User: Which surface does this nanobody cover? Its target is an NADH:ubiquinone oxidoreductase intermediate-associated protein 30 domain-containing protein from Sordariomycetes.

Target: MYSTDLVFRLWDPALWIASDDTVRGGRSFSNLTIAPDTATFSGFLDKDSLGGAGFASQRTKGSLDWDLAEWDGLLLSVALSDGKLYTLTVKDVLPENDTDSSLLYERNFTLPAGAGEGVKLSWSGFVPTLRGRTQPDAKPLDTSSIKRLSIMMRSYFGEQEGLFNLTLNSIGAFRSPGTGYA

Starting nanobody: QVQLVESGGGLVQAGGSLRLSCAASESISSFSIMGWFRQAPGPEREFVATIMLDDGRTYYRNSVKGRFTISRDNAKNTVYLQMNNMKPEDTAVYYCAAVPRIPTSSTTVAIYWGQGTQVTVSS

Predicted starting complex, target first:
């Protein structure tokens, strides 16, 4: 099968900022360690903080202004997984104040521990949420206007905690070649 | 091939103290985070303490805060867990863990774990 893939230029430390639960009084933390051809999302998730609602995340700064309307979803190339559950999130509208909660679209993924593989995350698998709650009546994600990308590790009410380590080769977009569509 | 070897476990009376050691087979400067976890009978390892090796920040499970102290000795490539005022609920196998700072292309292990050391606190 042949597919057209797009790889974003994201491995620049200046493009990322931690958005950990310390802003809500938690004790979780994350790092995104950038190397020439990889990024390592690692840190510590404290499930005891915030009544089991702990999280650690890294998000892009500013606004991405990506138009991905011709693409079927995001493509993660994973170099190394610890086997834990991760969440990729996107926003198509940014809040006026970065500390405000706003609608986001999230997609969970996991891989077996060890050497990773490519992970296709179709747009249809992203779930709209606000303040951790599913928003079934939310507008569809506007894939022509992706403004923010984040990767998150969270406790899921104490279902996971502790050290985490996920190494990515790249983040990109995919579309399947096929008769009559993109 | 990173190896982590725990030592210092054993039997202690309630209220007593133990010091666990985790010796690494290479410089601990090659890790970004090290920590201690424990597993009582049951399927889950629980967090006990971590130390950030870049700046020395430490984090503790609430139930051990004030009783346990994580520390390091770079010259000996060793991380310690000093456990004071021990309680029967501290009984578990204690595991050392480490997160590599930069995984290599041949690395298939995201988090290194030791073999564990038994700690038993009698009432």
């Amino acid at each position: 099968m042949y597919s057209t893939d797009l790889v974003f230029r994201l491995w620049d430390p200046a493009l990322w900022i931690a958005s950990d639960d310390t802003v809500r009084g938690g004790r979780s933390f994350s790092n995104l360690t950038i190397a020439p051809d990889t990024a390592t999302f690692s840190g510590f998730l404290d499930k005891d903080s915030l009544g089991g609602a702990g999280f650690a995340s890294q998000r892009t700064k500013g606004s991405l202004d990506w138009d991905l309307a011709e693409w079927d979803g995001l493509l993660l190339s994973v170099a190394l997984s610890d086997g834990k559950l991760y969440t990729l999130t996107v926003k198509d509208v940014l809040p006026e104040n970065d500390t405000d909660s706003s609608l986001l679209y999230e997609r969970n993924f996991t891989l077996p521990a060890g050497a990773g593989e490519g992970v296709k995350l179709s747009w249809s698998g992203f779930v709209p949420t606000l303040r951790g709650r599913t928003q079934p009546d939310a507008k569809p994600l506007d894939t022509s206007s992706i403004k923010r990308l984040s990767i998150m590790m969270r406790s899921y009410f104490g279902e996971q905690e502790g050290l985490f380590n996920l190494t990515l080769n790249s983040i990109g977009a995919f579309r399947s070649p096929g008769t009559g569509y993109a | 091939q990173v190896q982590l070897v725990e030592s210092g476990g054993g039997l202690v009376q309630a209220g007593g103290s133990l010091r666990l050691s985790c010796a690494a087979s290479e410089s601990i400067s090659s890790f970004s985070i090290m920590g201690w976890f424990r597993q009582a009978p049951g399927p889950e390892r629980e967090f006990v303490a971590t130390i950030m090796l870049d700046d020395g920040r430490t984090y503790y499970r609430n139930s051990v805060k004030g009783r346990f102290t994580i520390s390091r000795d770079n010259a000996k490539n060793t991380v310690y867990l000093q456990m004071n005022n021990m309680k029967p609920e501290d009984t578990a196998v204690y595991y050392c863990a480490a997160v590599p700072r930069i995984p290599t292309s041949s690395t298939t292990v995201a988090i290194y774990w030791g073999q564990g050391t038994q700690v038993t606190v009698s009432s």

Model: It covers a patch of strands and neighbouring loops, where the target offers hydrophobic Phe29, Phe44, Leu80 and Leu163 alongside polar Arg27, Asp82 and Asn165. Numbering is sequential along each chain, with no antibody scheme. All structures and changes in binding here are computed, not measured. Each candidate is compared with the baseline, the best design so far.

User: Would alanine 97 to leucine leave the nanobody binding any differently?

Model: Yes, it is predicted to bind far more weakly. Ala97, at the base of CDR3, only grazes the target's Leu163. With leucine, the nanobody cannot be placed reliably, perhaps because this spot lacks room for a larger side chain.

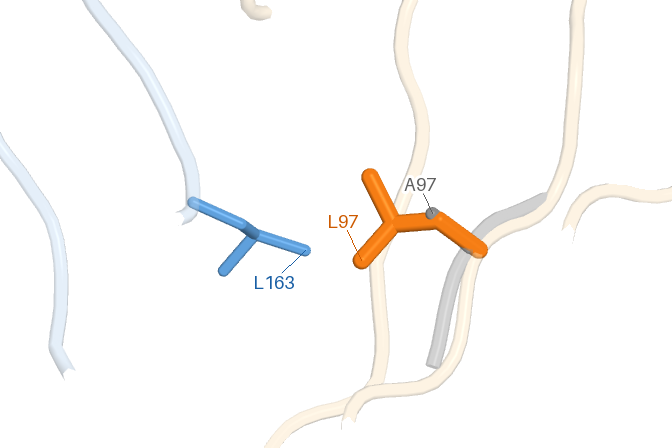
Alanine 97 to leucine, overlaid on the earlier pose near target Leu163, with the old side chain gray, the new one orange and the target blue. Throughout, dashed lines are the polar contacts of just the one model drawn; the description keeps to bonds found in a majority of the models.

User: Estimate whether methionine 52 to asparagine, proline 100 to tyrosine and isoleucine 111 to asparagine together improve, impair or maintain binding.

Model: They likely maintain it, so the baseline stays. In CDR2, Asn52 keeps methionine's contact with target Phe29 and adds a hydrogen bond to target Asn31. In CDR3, Tyr100 remains peripheral, Asn111 loses contact with target Asp82, and Ala110 loses its backbone hydrogen bond to target Asn165. Gains and losses may cancel.

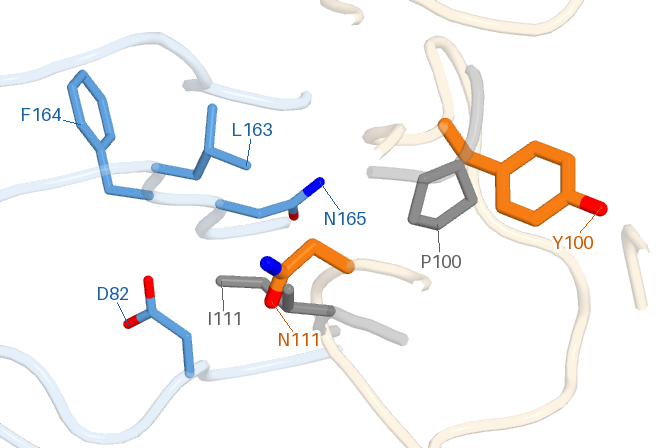
Isoleucine 111 to asparagine and proline 100 to tyrosine, with target Asp82, Leu163, Phe164 and Asn165.

User: Describe the binding consequence of valine 109 to tryptophan.

Model: Decline, as predicted. Val109 in CDR3 just brushes the target's Leu80. The tryptophan candidate has no dependable modelled arrangement, so trouble accommodating its large ring is only a guess.

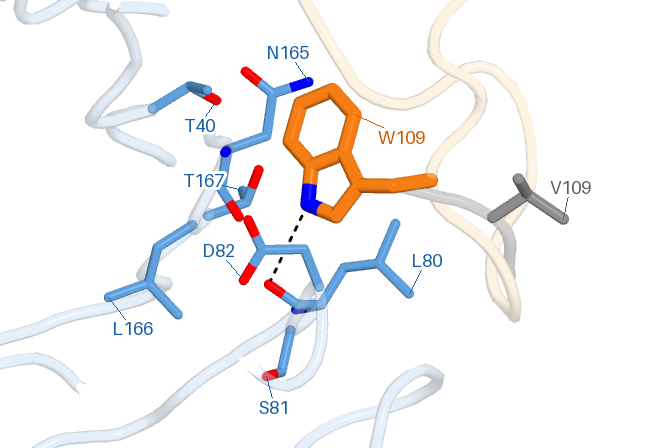
Valine 109 to tryptophan, with target residues including Leu80, Asp82, Asn165 and Thr167.

User: With methionine 52 to asparagine and isoleucine 102 to valine, does the nanobody bind more tightly or more loosely?

Model: More tightly, by prediction, and this becomes the baseline. Asn52 again rests against target Phe29 while its amide hydrogen-bonds to target Asn31, a bond methionine lacks. The nanobody's Asp54 and Ser32 gain hydrogen bonds to target Asn31 and Ser42, respectively. In CDR3, Val102 meets target Ala35, whereas isoleucine has no steady partner. Either substitution could contribute.

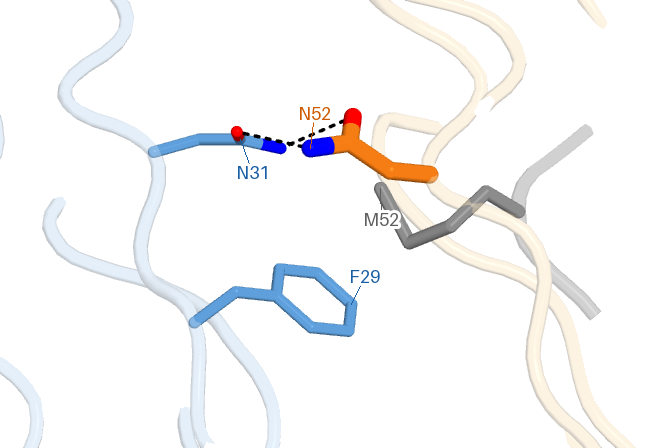
Methionine 52 to asparagine, with target Phe29 and Asn31.

User: Would alanine 110 to proline make any difference?

Model: Yes, predicted binding is far stronger, and Pro110 joins the baseline. Both residues lie against the target's Leu80, Asp82 and Asn165, with a backbone hydrogen bond to the last, while Val102 actually loses target Ala35. The contacts therefore don't explain the gain. Proline restricts the backbone and may hold CDR3 in a shape suited to this surface.

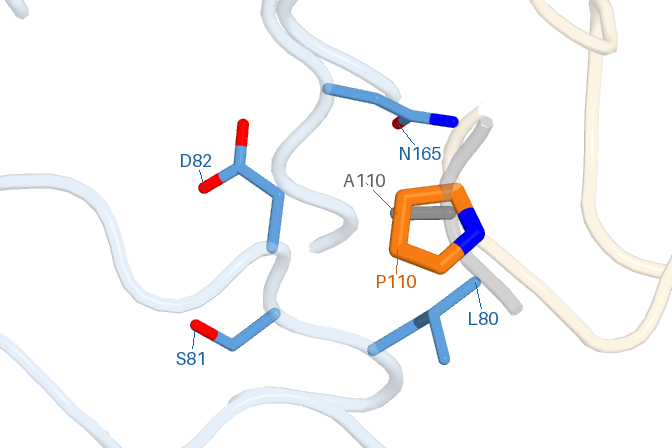
Alanine 110 to proline, with target Leu80, Ser81, Asp82 and Asn165.

User: Estimate the effect of valine 99 to leucine, valine 102 to threonine and proline 110 to alanine.

Model: They likely impair binding severely. Leu99 retains valine's contacts with target Leu163 and Asn165, Thr102 stays marginal, and Ala110 keeps proline's partners. Meanwhile, CDR2 loses contacts with target Phe29, Asn31 and Phe44. Undoing the favorable proline is a plausible cause, though the other substitutions may add to it.

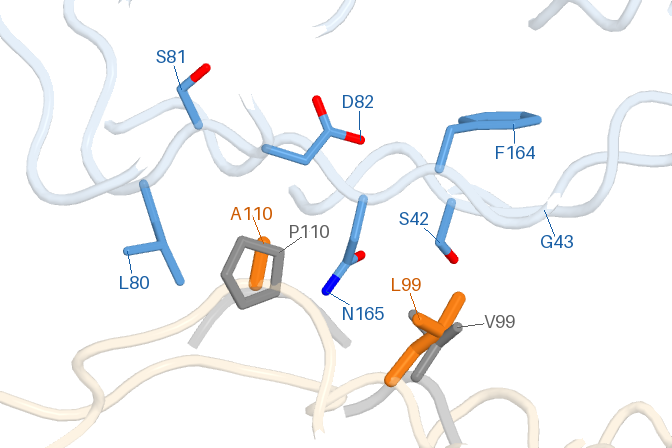
Proline 110 to alanine and valine 99 to leucine, with target residues including Ser42, Leu80, Asp82 and Asn165.

User: What follows from arginine 101 to alanine?

Model: Decline is the prediction. Arg101 in CDR3 leans on the target's Thr33 and makes a backbone hydrogen bond to its Thr40. Alanine scarcely reaches either, suggesting that the long side chain supplies packing and helps position the backbone.

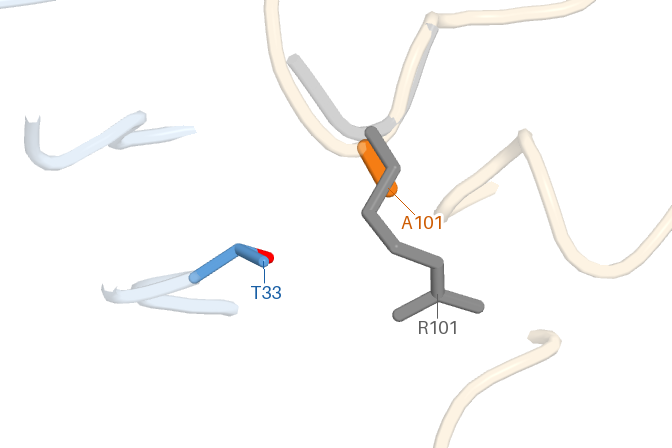
Arginine 101 to alanine, with target Thr33.

User: Does asparagine 52 to leucine make binding tighter or looser?

Model: Much looser, as modelled. Leucine still touches the target's Phe29 but cannot hydrogen-bond to its Asn31. The nanobody's Ile33 and Thr50 also lose contact with target Phe29 and Phe44, respectively. Since leucine and asparagine are similar in size, the polar tip appears to matter.

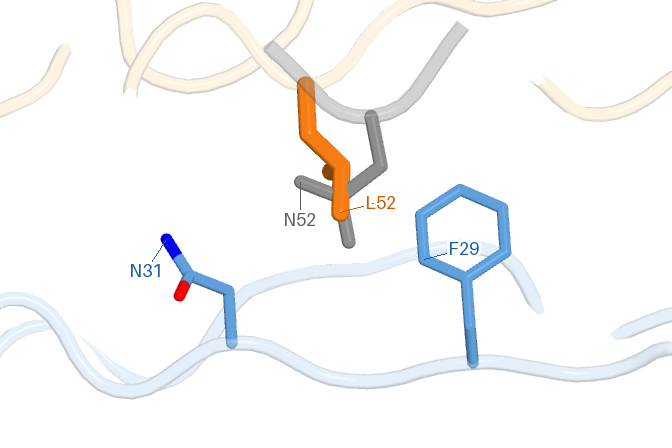
Asparagine 52 to leucine, with target Phe29 and Asn31.

User: Would aspartate 54 to leucine change how it binds?

Model: No, predicted strength is essentially unchanged, and Asp54 stays. Leucine gives up the hydrogen bond to target Asn31 but still sits against that residue. This bond seems more dispensable than the one from the nanobody's position 52.

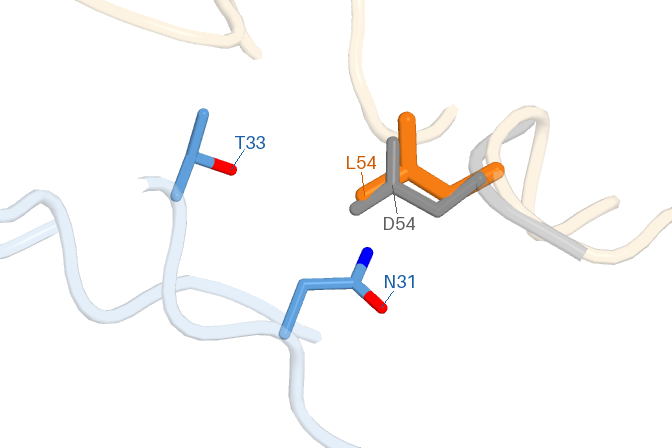
Aspartate 54 to leucine, with target Asn31 and Thr33.

User: Is proline 100 to aspartate likely to improve, impair or maintain binding?

Model: It likely impairs it greatly. Pro100 only skims the target's Thr40 and Asn165, yet the candidate yields no trustworthy bound structure. Lost loop rigidity or a poorly placed charge might be responsible. Proline itself seems not to be essential, since the earlier combination containing Tyr100 holds level.

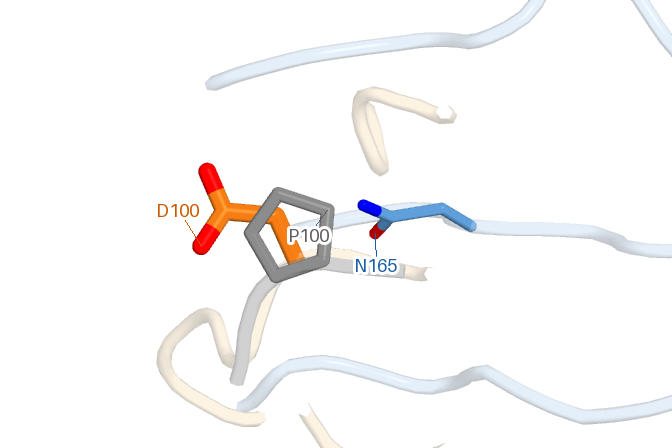
Proline 100 to aspartate, overlaid on the earlier pose near target Asn165.

User: Sum up serine 32 to proline with isoleucine 111 to threonine.

Model: A steep predicted decline. In the baseline, Ser32 of CDR1 hydrogen-bonds to target Ser42, and Ile111 rests on target Leu163. Proline removes a hydroxyl and threonine offers less hydrophobic surface, so either could hurt, but no reliable complex emerges to show how.

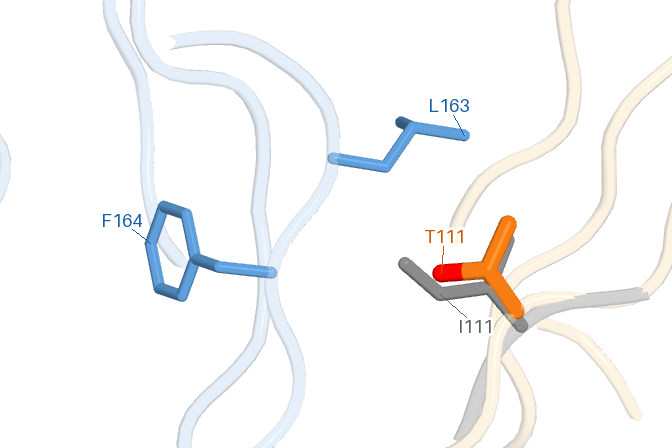
Isoleucine 111 to threonine, overlaid on the earlier pose near target Leu163 and Phe164.

User: Is binding tighter or looser with isoleucine 33 to valine, arginine 101 to alanine and valine 109 to glutamate?

Model: It is expected to be tighter, and all three enter the baseline. Val33 in CDR1 keeps the target's Phe29 and Gly43 and trades its Ser42 for Leu163. Ser32 gains a hydrogen bond to target Asn31, and Tyr59 reaches target Thr22. Ala101 again gives up arginine's contacts, while Glu109, like valine, hardly meets target Leu80. Because Ala101 alone is unfavorable, the gain probably involves one or both of the others; the smaller valine may let CDR1 settle more snugly.

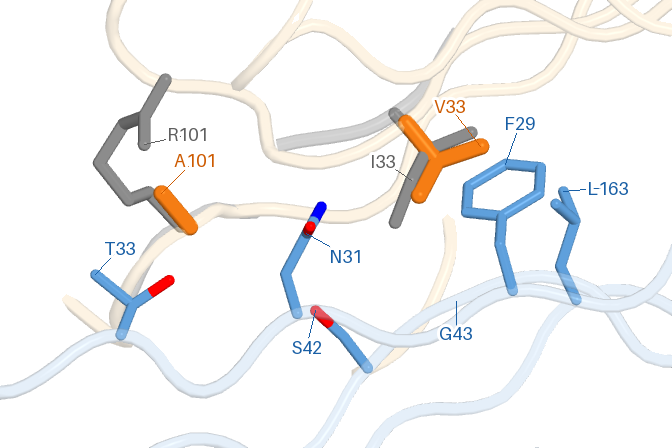
Isoleucine 33 to valine and arginine 101 to alanine, with target residues including Phe29, Thr33, Gly43 and Leu163.

User: Would threonine 50 to tyrosine, alanine 97 to proline and threonine 108 to tryptophan alter binding?

Model: Yes, computed binding is far weaker. Tyr50 keeps threonine's contacts with target Phe29 and Phe44. Pro97 now presses on target Leu163, and Trp108 on target Ala79 and Leu80, where the old residues make only glancing contact. However, the nanobody's Phe37 loses target Phe44, and its Tyr59 loses target Thr22. Added bulk may disturb the existing fit, though no single substitution can be blamed.

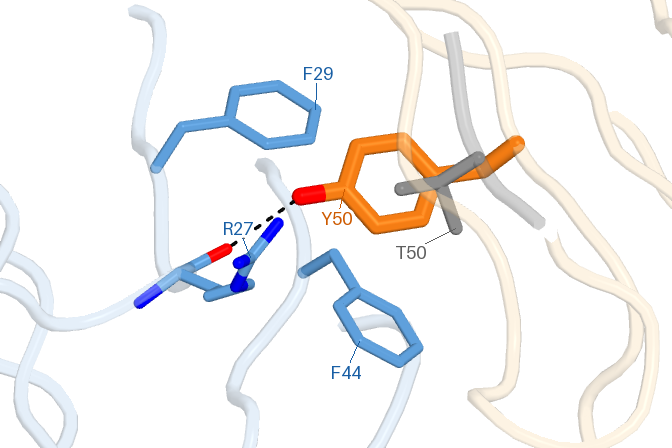
Threonine 50 to tyrosine, with target Arg27, Phe29 and Phe44.

User: Estimate what alanine 101 to histidine and valine 102 to serine do together.

Model: They likely maintain binding, and neither is kept. His101 restores the packing against target Thr33 and the backbone hydrogen bond to target Thr40, while the smaller Ser102 loses valine's hold on that same Thr33. One neighbour may simply take over from the other.

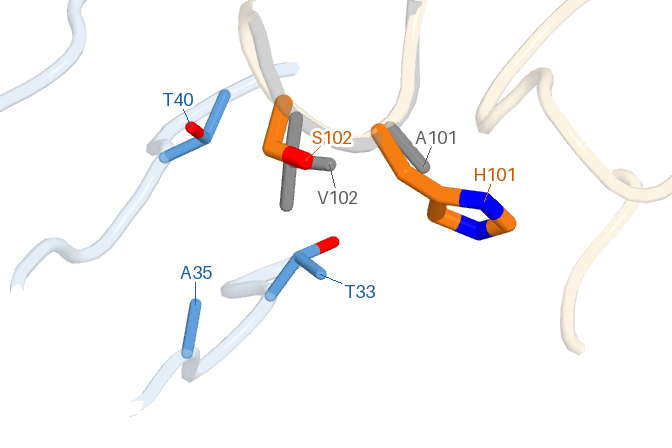
Alanine 101 to histidine and valine 102 to serine, with target Thr33, Ala35 and Thr40.

User: Briefly, what is the consequence of isoleucine 51 to aspartate, tyrosine 59 to asparagine and threonine 108 to aspartate?

Model: Essentially none is predicted, so the baseline stands. Tyr59 spans the target's Thr22, Arg27 and Phe29; asparagine keeps only Arg27 but hydrogen-bonds to its backbone, possibly compensating. The nanobody's positions 51 and 108 have little or no target contact before or after.

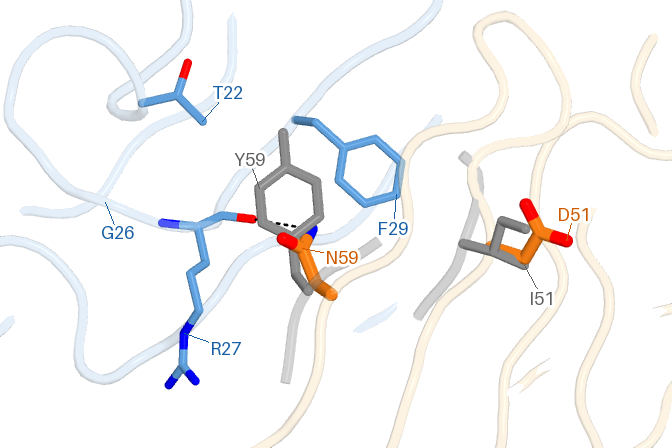
Tyrosine 59 to asparagine and isoleucine 51 to aspartate, with target Thr22, Gly26, Arg27 and Phe29.

User: Does asparagine 52 to lysine with tyrosine 59 to arginine tighten or loosen binding?

Model: Neither; this candidate is predicted to bind about as well and is not carried forward. Lys52 preserves both the contact with target Phe29 and the hydrogen bond to target Asn31, again consistent with a preference for a polar tip. Arg59 loses the target's Thr22 but lies along its Arg27, Phe29 and Phe44, bonding to the Arg27 backbone.

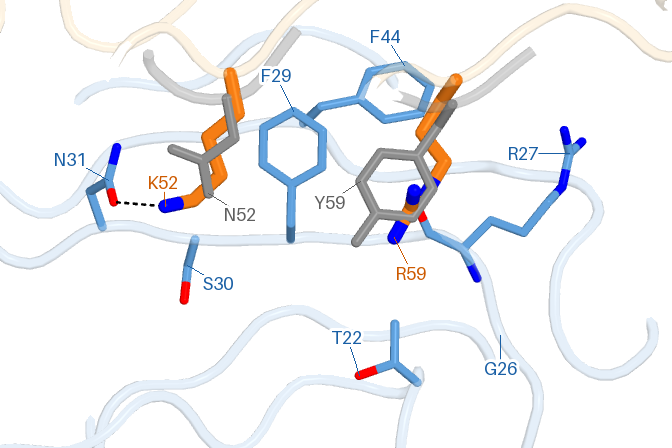
Tyrosine 59 to arginine and asparagine 52 to lysine, with target residues including Arg27, Phe29, Asn31 and Phe44.

User: Would valine 33 to tyrosine leave it binding any differently?

Model: Yes, far more weakly in the prediction. Tyrosine keeps valine's contacts with target Phe29, Gly43 and Leu163 and adds Ser42, but the nanobody's Ser32 loses its hydrogen bonds to target Asn31 and Ser42. The large ring plausibly pushes its neighbour out of position.

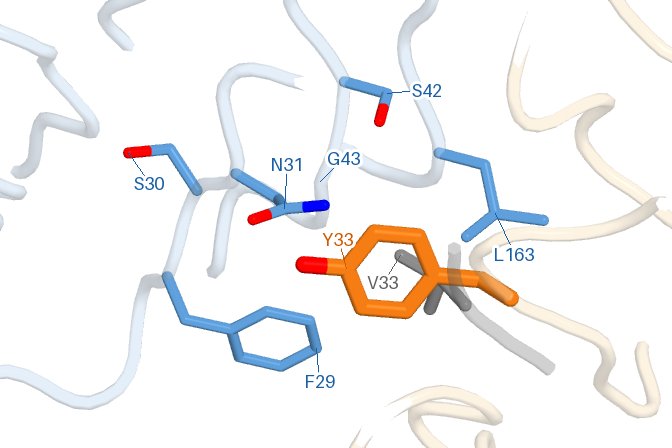
Valine 33 to tyrosine, with target residues including Phe29, Asn31, Ser42 and Leu163.

User: Which design is best overall, and what does this target want from a binder?

Model: The best carries isoleucine 33 to valine, methionine 52 to asparagine, arginine 101 to alanine, isoleucine 102 to valine, valine 109 to glutamate and alanine 110 to proline. It is predicted to bind far better than the start, with a confidently modelled interface.

Final nanobody: QVQLVESGGGLVQAGGSLRLSCAASESISSFSVMGWFRQAPGPEREFVATINLDDGRTYYRNSVKGRFTISRDNAKNTVYLQMNNMKPEDTAVYYCAAVPAVPTSSTTEPIYWGQGTQVTVSS

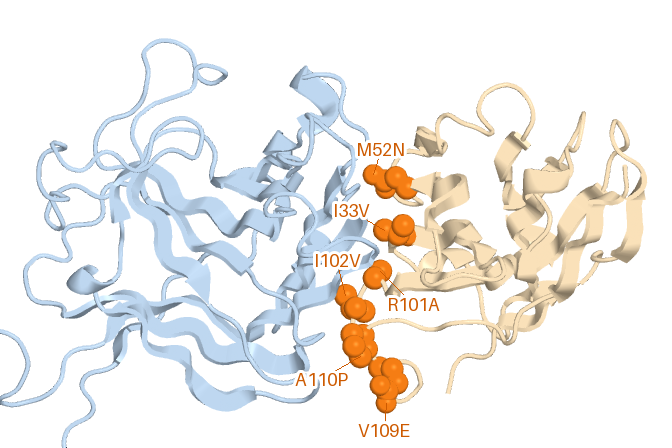
The whole final complex, with the target pale blue, the nanobody pale orange and side chains that differ from the start as orange spheres.

The predictions favor close packing over the target's Phe29, Phe44 and Leu163, supplied by the nanobody's Val33, Phe37, Phe47, Thr50, Val99 and Ile111. Beside that patch, they favor hydrogen bonds to target Asn31 and Ser42, from Ser32 and a polar-tipped residue at 52. The nanobody's Tyr60 backbone and Asn62 bond to target Arg27. The clearest single gain comes from proline at 110, against target Leu80, Asp82 and Asn165.

Nanobody positions 54 and 59 appear more tolerant, although 59 varies only in combinations. The predictions argue against extra bulk at 33, 97 and 109, a purely hydrophobic side chain at 52, and aspartate at 100. On this surface, they tend to reward modest side chains that leave their neighbours' packing and hydrogen bonds intact.